# Tuning a nanobody against a Schaalia DUF2218 protein

The target is a DUF2218 domain-containing protein from unclassified Schaalia.

Target sequence, possibly a single domain: MTITSTGTCATSRAARYSKQLVSHMSRRHGGEWDSEADRGYILFPTTRADLKCADDMMTITVEAEDEETATFLEDVIERHLVKFGAKDNLTMQWTRS

Starting nanobody, numbered sequentially rather than by an antibody scheme: QVQLVESGGGSVQAGGSLRLSCAASGKTDDIENYGWFRQAPGKEREGVAALDPFHGKAYYADSVKGRFTVSLDNAKNTVYLQMNSLKPEDTALYYCAAGYYSTPSLGPLLFIDYWGQGTQVTVSA

Every structure and binding outcome here is a prediction from modeled complexes, not a measurement.

## The patch around target F44 and F72, and its neighbors

Trial 1 changes the binder by E to L at position 32, F to Y at 54 and F to Y at 111. Predicted affinity decreases relative to the starting design. Originally, E32 in CDR1 hydrogen-bonds to target H24 and H80, F54 in CDR2 rests against target H80 and K83, and F111 in CDR3 lies on target F44, P45, T69, F72 and L73. The variant cannot be placed reliably. Leucine cannot make the glutamate's hydrogen bonds, a plausible cost, but the three mutations cannot be judged separately.

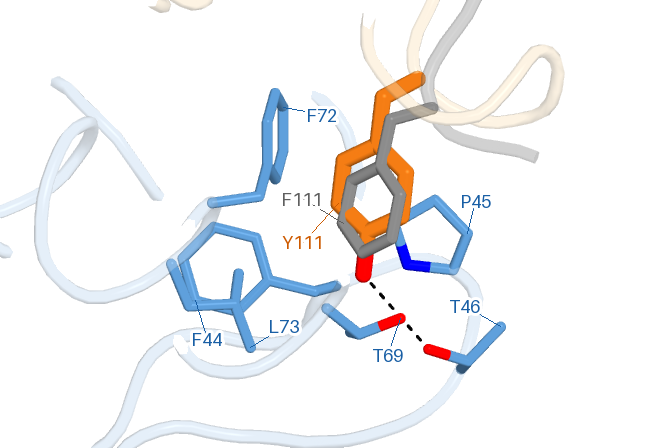
F to Y at position 111 beside target F44, P45, T46 and F72, with the old side chain gray, the new one orange and target residues blue. These views use one predicted model apiece and draw its polar contacts as dashes; a bond that most other predictions lack is treated as absent in the text.

Trial 2 combines D to N at position 30, Y to F at 101, L to I at 106 and D to N at 113. This binder is predicted to hold the target far more loosely, and its orientation is uncertain. In the starting design, binder D30 and D113 form salt bridges with target R27 and R28 respectively, Y101 hydrogen-bonds to target H29, and L106 has no lasting contact. Removing both charges and the tyrosine hydroxyl probably strips away much of the polar recognition of this basic stretch.

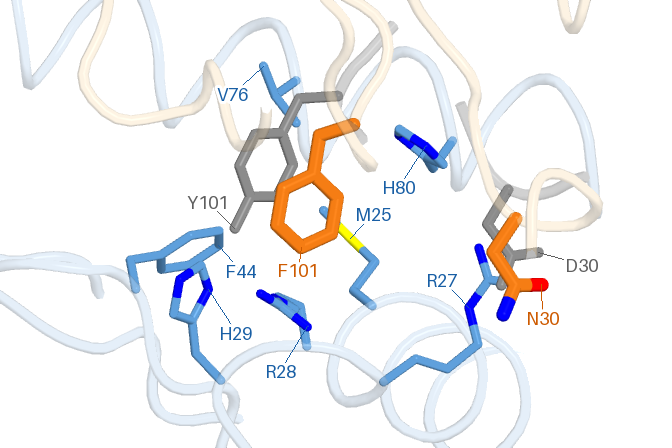
Y to F at position 101 and D to N at 30, with target M25, R27, R28, H29 and F44.

Trial 3 makes one mutation, F to M at position 111. Per the model, it probably impairs recognition of the target. Methionine is still hydrophobic, but it replaces the rigid ring that lay against target F44, P45 and F72 with a flexible chain. No dependable complex emerges, so I can only infer that this patch prefers a flat aromatic partner.

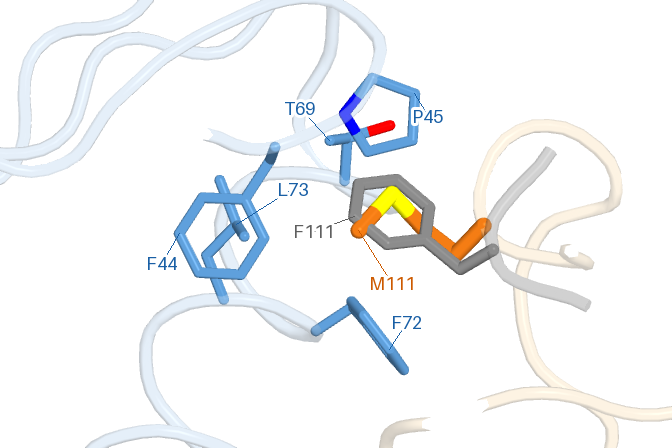
F to M at position 111, with target F44, P45, T69, F72 and L73.

## CDR3 along the target helix

Trial 4 brings S to V at position 102, P to R at 104 and D to I at 113. Computed affinity is far lower than that of the best design so far, still the starting one. There, binder S102 grazes target V76, R79 and H80, and P104 leans on R79. The new arrangement is unresolved, but the mutations would put an arginine beside target R79 and remove the acid paired with target R28. Either could be costly on so positive a surface.

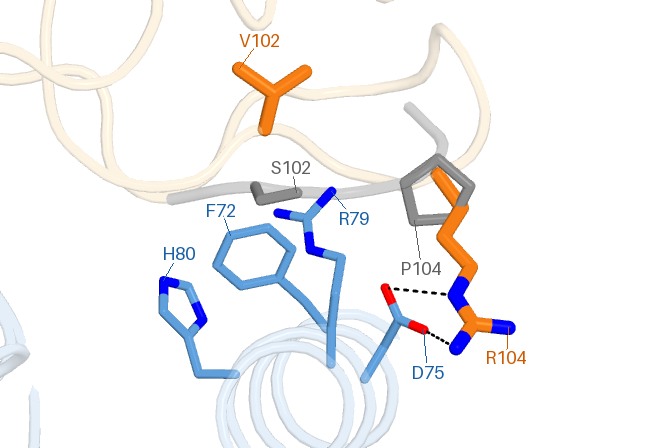
P to R at position 104 and S to V at 102, near target F72, D75, R79 and H80.

Trial 5 is P to R at position 108, and the prediction is a setback. The binder's proline sits against E68 and F72 of the target helix. An arginine might in principle pair with E68, but the model finds no convincing placement. The compact ring, or the restraint it puts on CDR3, may be worth more than a possible salt bridge.

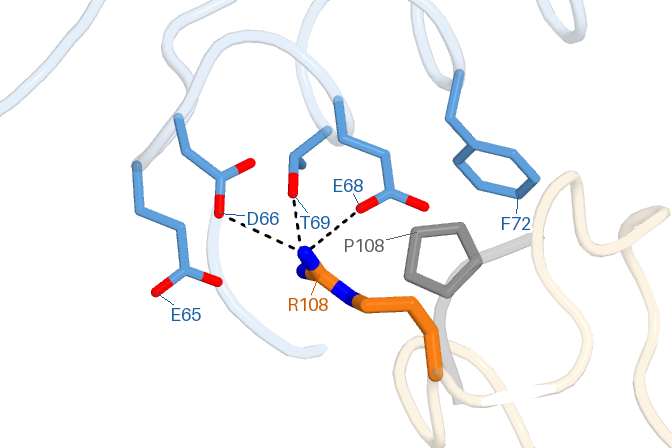
P to R at position 108, near target E65, D66, E68, T69 and F72.

Trial 6 makes H to G at position 55, P to S at 108, L to P at 110 and F to V at 111. Modeled affinity falls sharply, and no binding mode stands out. Binder H55 had hydrogen-bonded to target R79, while P108, L110 and F111 together covered the surface from target P45 and T46 to E68 and F72. Shrinking all three CDR3 side chains plausibly leaves that surface poorly covered, though no single mutation can be blamed.

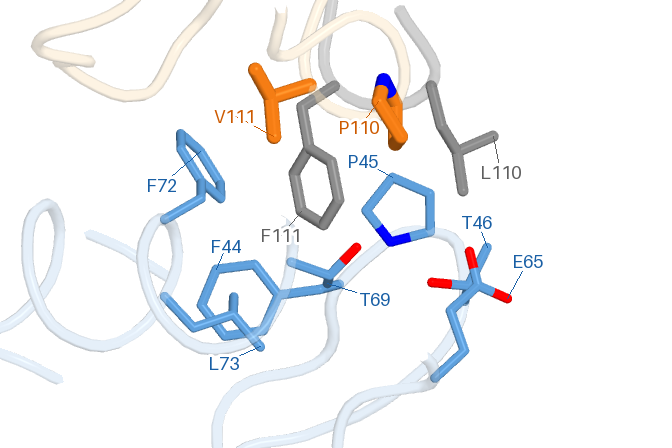
F to V at position 111 and L to P at 110, with target F44, P45, T46 and F72.

Trial 7 makes H to G at position 55, P to G at 104, L to A at 110 and F to Y at 111. This binder is expected to bind more tightly, and it becomes the best design so far, with all four mutations carried forward. Binder Y111 keeps the phenylalanine's packing and also reaches target T46, hydrogen-bonding to it, while the smaller A110 only brushes target P45 and T46. G104 gives up packing on target R79 for a backbone hydrogen bond to target D75, and G55 lets go of R79.

Elsewhere, binder Y101 trades target M25 for P45, and F54 leaves target H80 and K83. The new hydrogen bonds may outweigh these losses, but the credit belongs to the set. Tyrosine 111 and glycine 55 each appeared in an earlier losing combination, so a group's result is no verdict on each member.

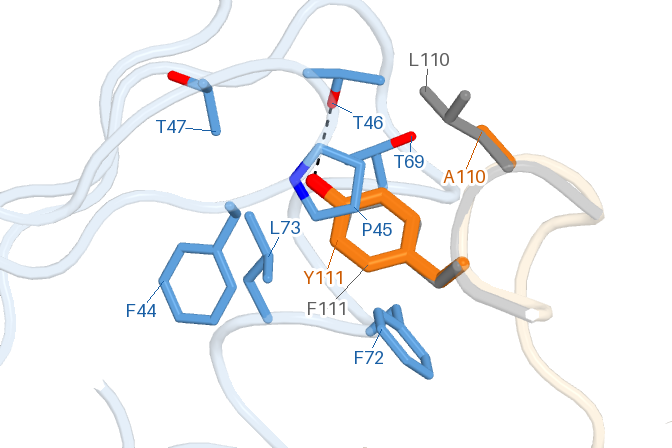
F to Y at position 111 and L to A at 110, with target F44, P45, T46 and F72.

## Around binder position 111

Trial 8 combines Y to W at position 100, G to N at 104, G to S at 107 and Y to H at 111. The model suggests severely impaired recognition and offers no trustworthy structure. Binder Y100 had rested on target R28, G104 had bonded to target D75, and G107 had skimmed target E68 and F72. Replacing both glycines may restrict the loop's shape, and histidine is a smaller, more polar ring for the hydrophobic patch under position 111.

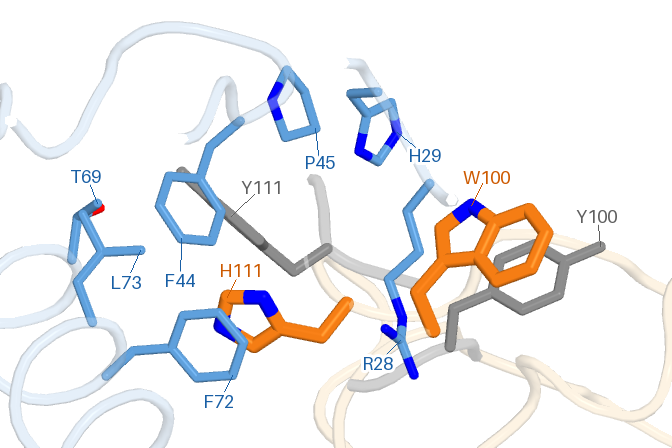
Y to H at position 111 and Y to W at 100, with target R28, H29, F44 and F72.

Trial 9 tests Y to W at position 111 alone. Predicted affinity is far lower than that of the best design so far. The tryptophan still lies on target F44, P45, F72 and L73, but loses touch with T46 and T69, and the hydrogen bond to T46 goes too. Being aromatic is apparently not enough, since the larger ring seems to fit this site less well.

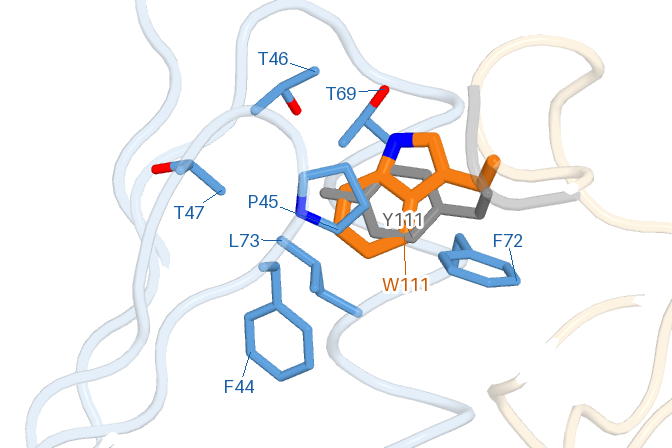
Y to W at position 111, with target F44, P45, T46, T69, F72 and L73.

Trial 10, Y to S at position 111, is a large predicted setback. The model cannot settle where this binder sits. Serine keeps a hydroxyl but lacks the ring that covered target F44, F72 and L73 and carried that hydroxyl out to T46, so it probably does neither of the tyrosine's jobs.

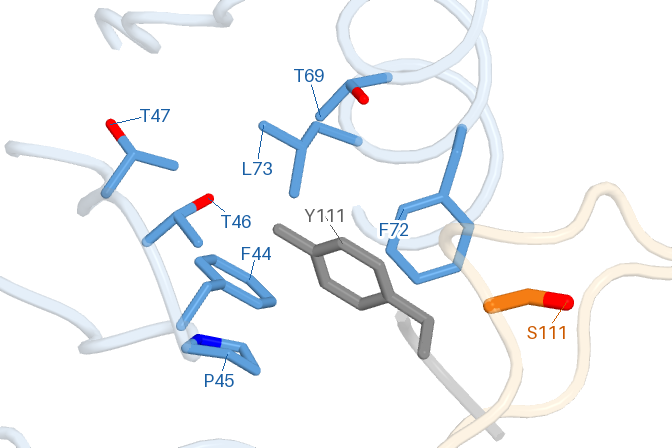
Y to S at position 111, with target F44, T46, F72 and L73.

Trial 11 makes D to G at position 52, T to I at 103 and Y to R at 111. Computed affinity decreases steeply, with no reliable geometry for the complex. Binder D52 in CDR2 had formed a salt bridge with target R79, and T103 had touched target F72 while hydrogen-bonding to D75. Neither new side chain can make those polar interactions, and arginine 111 would bring a charge to a largely hydrophobic patch. Any of these could contribute.

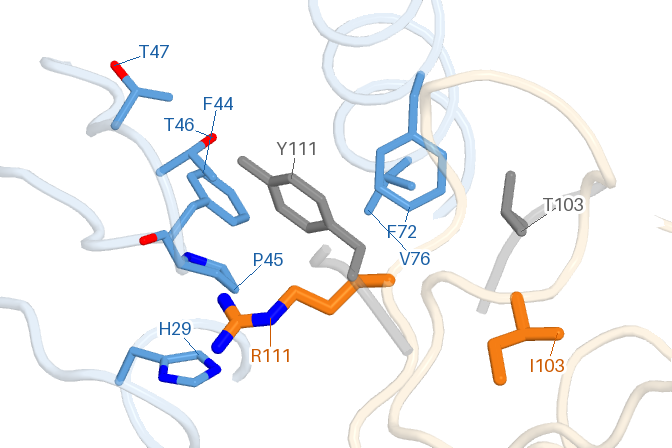
Y to R at position 111 and T to I at 103, laid onto the earlier design's pose, with target F44, T46, F72 and V76.

## The target's histidines and the helix face

Trial 12 shortens a CDR1 side chain by E to D at position 32. The binder is predicted to bind more loosely. In the best design so far, E32 hydrogen-bonds to target H24 and H80 and forms a salt bridge with target R28, whereas the aspartate keeps only the bond to H80. The charge is unchanged, so reach is the likely issue.

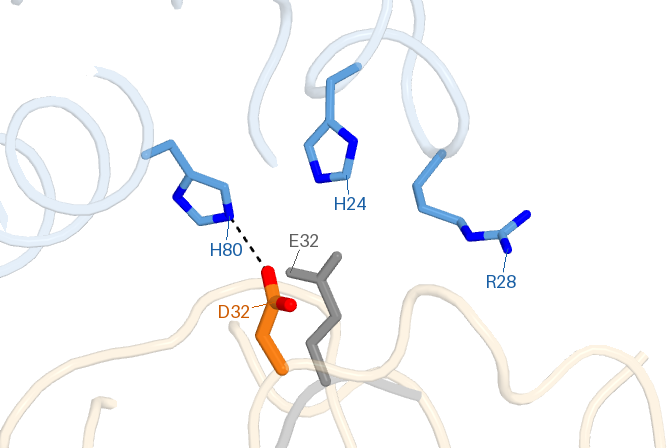
E to D at position 32, with target H24, R28 and H80.

Trial 13 is T to S at position 103. Per the model, it probably enhances recognition, and the serine is carried forward. Binder S103 still touches target F72 but lacks the threonine's hydrogen bond to target D75, and binder Y101 stops resting on target H29. These contacts do not explain the gain. Dropping the branching methyl might let CDR3 settle more comfortably, but that is a guess.

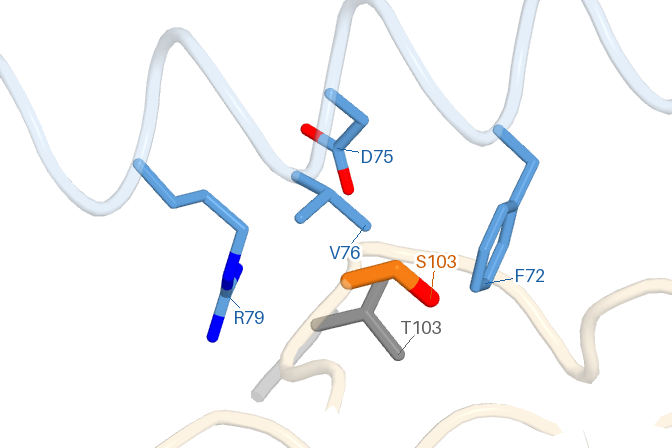
T to S at position 103, with target F72, D75, V76 and R79.

Trial 14 introduces G to W at position 99. The variant's modeled affinity is lower than that of the best design so far. The glycine had no persistent target contact, and the tryptophan only grazes target F72. Meanwhile binder Y101 shifts off target P45 and F72 toward M25, and F54 regains target H80 and K83. The added bulk seems to displace a useful neighbor while contributing little itself.

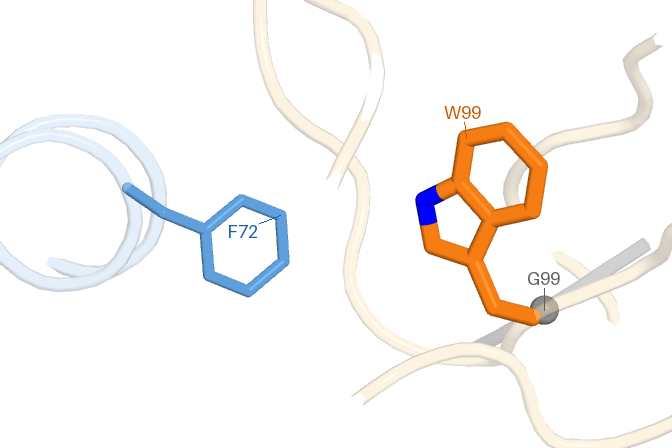
G to W at position 99, beside target F72.

Trial 15 combines P to L at position 53, L to F at 106 and G to A at 107. The prediction is an improvement, and all three mutations are kept. Binder A107 presses on target F72 where glycine only skimmed it, F106 makes a light new touch on the same ring, and position 53 stays clear of the target. Binder F54 also returns to target H80 and K83, and Y101 to target H29. Fuller coverage of F72 is a reasonable explanation, although an indirect effect of L53 on CDR2 is possible too.

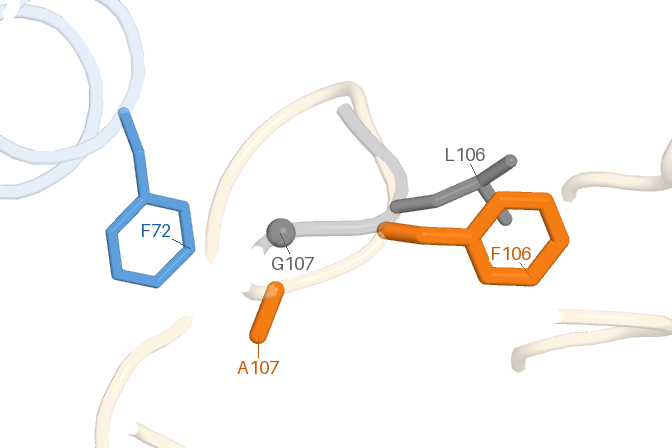
G to A at position 107 and L to F at 106, beside target F72.

## CDR3 from position 101 to 111

Trial 16 makes Y to H at position 101, A to V at 110 and Y to S at 111. Predicted affinity drops greatly against the best design so far. Where binder Y101 lay on target H29, F44, P45 and F72, the histidine touches M25, F44 and V76. V110 moves from target P45 and T46 to E68 and F72, S111 retains only F72, and G104 loses its backbone bond to target D75. The loop appears to have slipped. Serine 111 was very costly alone, so this says little about the other mutations.

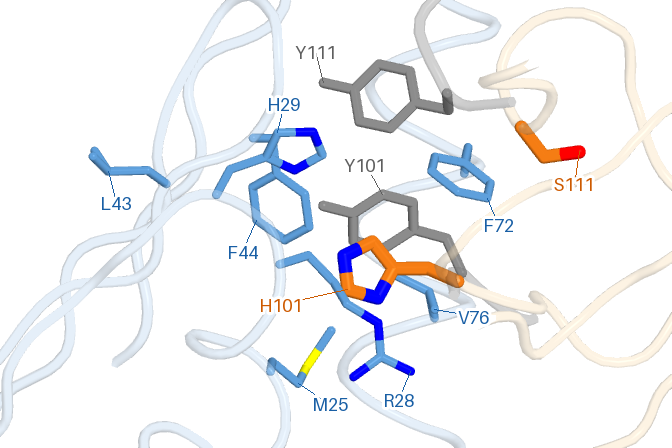
Y to H at position 101 and Y to S at 111, with target M25, H29, F44, F72 and V76.

Trial 17 is L to K at position 109. This binder is expected to bind about as well as the best design so far, and the mutation is not kept. Neither side chain makes sustained contact with the target, which probably explains why a new charge is tolerated here.

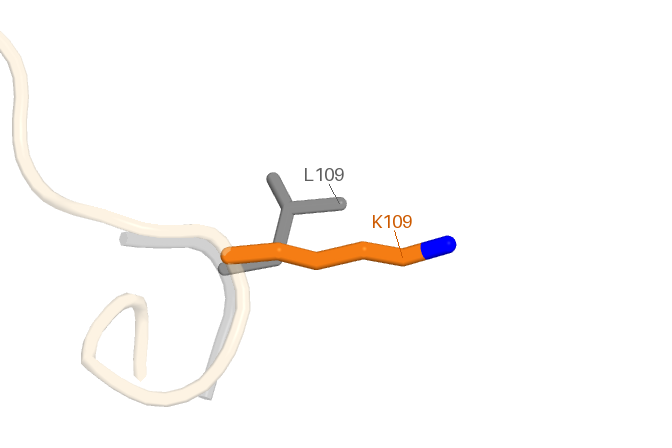
L to K at position 109, with no target residue close enough to be drawn.

Trial 18 brings G to K at position 55, Y to R at 101 and F to L at 106. In the model, recognition is probably much impaired, and the binder has no well-defined position. Lysine 55 would sit near target R79, and arginine 101 would replace a ring lying among target H29, F44, P45 and F72. Position 106 had only a light hold on F72. I suspect the positive charges, but neither is tested alone.

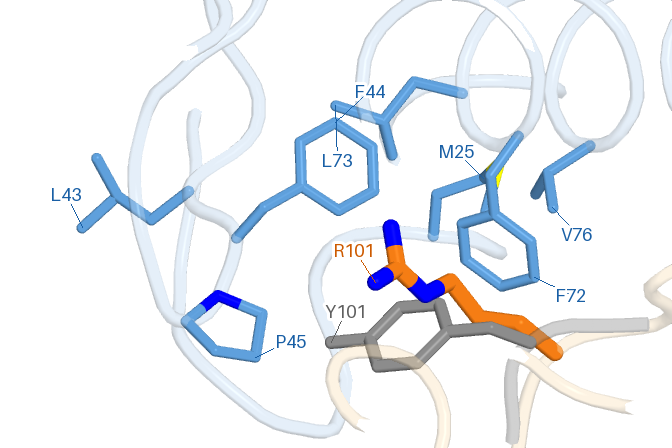
Y to R at position 101, laid onto the earlier design's pose, with target M25, F44, P45, F72 and V76.

Trial 19 reverses an earlier mutation with Y to F at position 111. Computed affinity is lower than that of the best design so far. The ring still covers target F44, P45, T69, F72 and L73, but both the packing and the hydrogen bond with T46 disappear, as does binder S102's backbone bond to target R79. Since only a hydroxyl is removed, this is good evidence that it helps, probably by engaging T46.

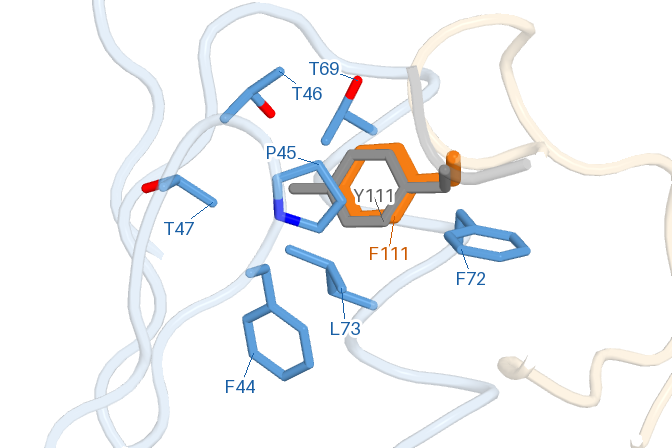
Y to F at position 111, with target F44, P45, T46, T69, F72 and L73.

## What the target asks of a binder

The best design overall comes from trial 15 and includes the mutations from trials 7 and 13. It is predicted to bind far better than the start, although its modeled interface is only moderately certain.

Final nanobody: QVQLVESGGGSVQAGGSLRLSCAASGKTDDIENYGWFRQAPGKEREGVAALDLFGGKAYYADSVKGRFTVSLDNAKNTVYLQMNSLKPEDTALYYCAAGYYSSGSFAPLAYIDYWGQGTQVTVSA

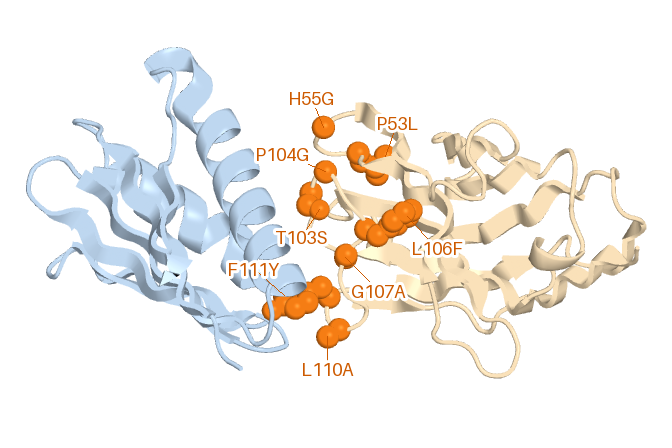
The whole final complex, with the target pale blue, the binder pale orange and side chains that differ from the start as orange spheres.

The predictions favor tyrosine at binder position 111 most clearly, with its ring on the patch around target F44, P45, F72 and L73 and its hydroxyl reaching T46. Phenylalanine falls short, and tryptophan and serine fall far short. Binder Y101 shares that patch, while S103, A107 and P108 fit compactly around target F72. Glycine at 104 accompanies a backbone bond to target D75, and S102 hydrogen-bonds to target R79.

Around this core, the models favor acids facing the target's basic and histidine residues: binder D30 at R27, D52 at R79, and E32, rather than the shorter aspartate, at H24 and H80. Binder Y100 rests on target R28, and F54 on target H80 and K83. Apart from E32, these are supported only by contacts and combined mutations, as is keeping D113.

The predictions argue against tryptophan at binder position 99 and arginine at 108 and, less directly, against removing those acids or adding positive charge at the interface. Position 109, which stays off the target, accepts a lysine with no evident cost or benefit.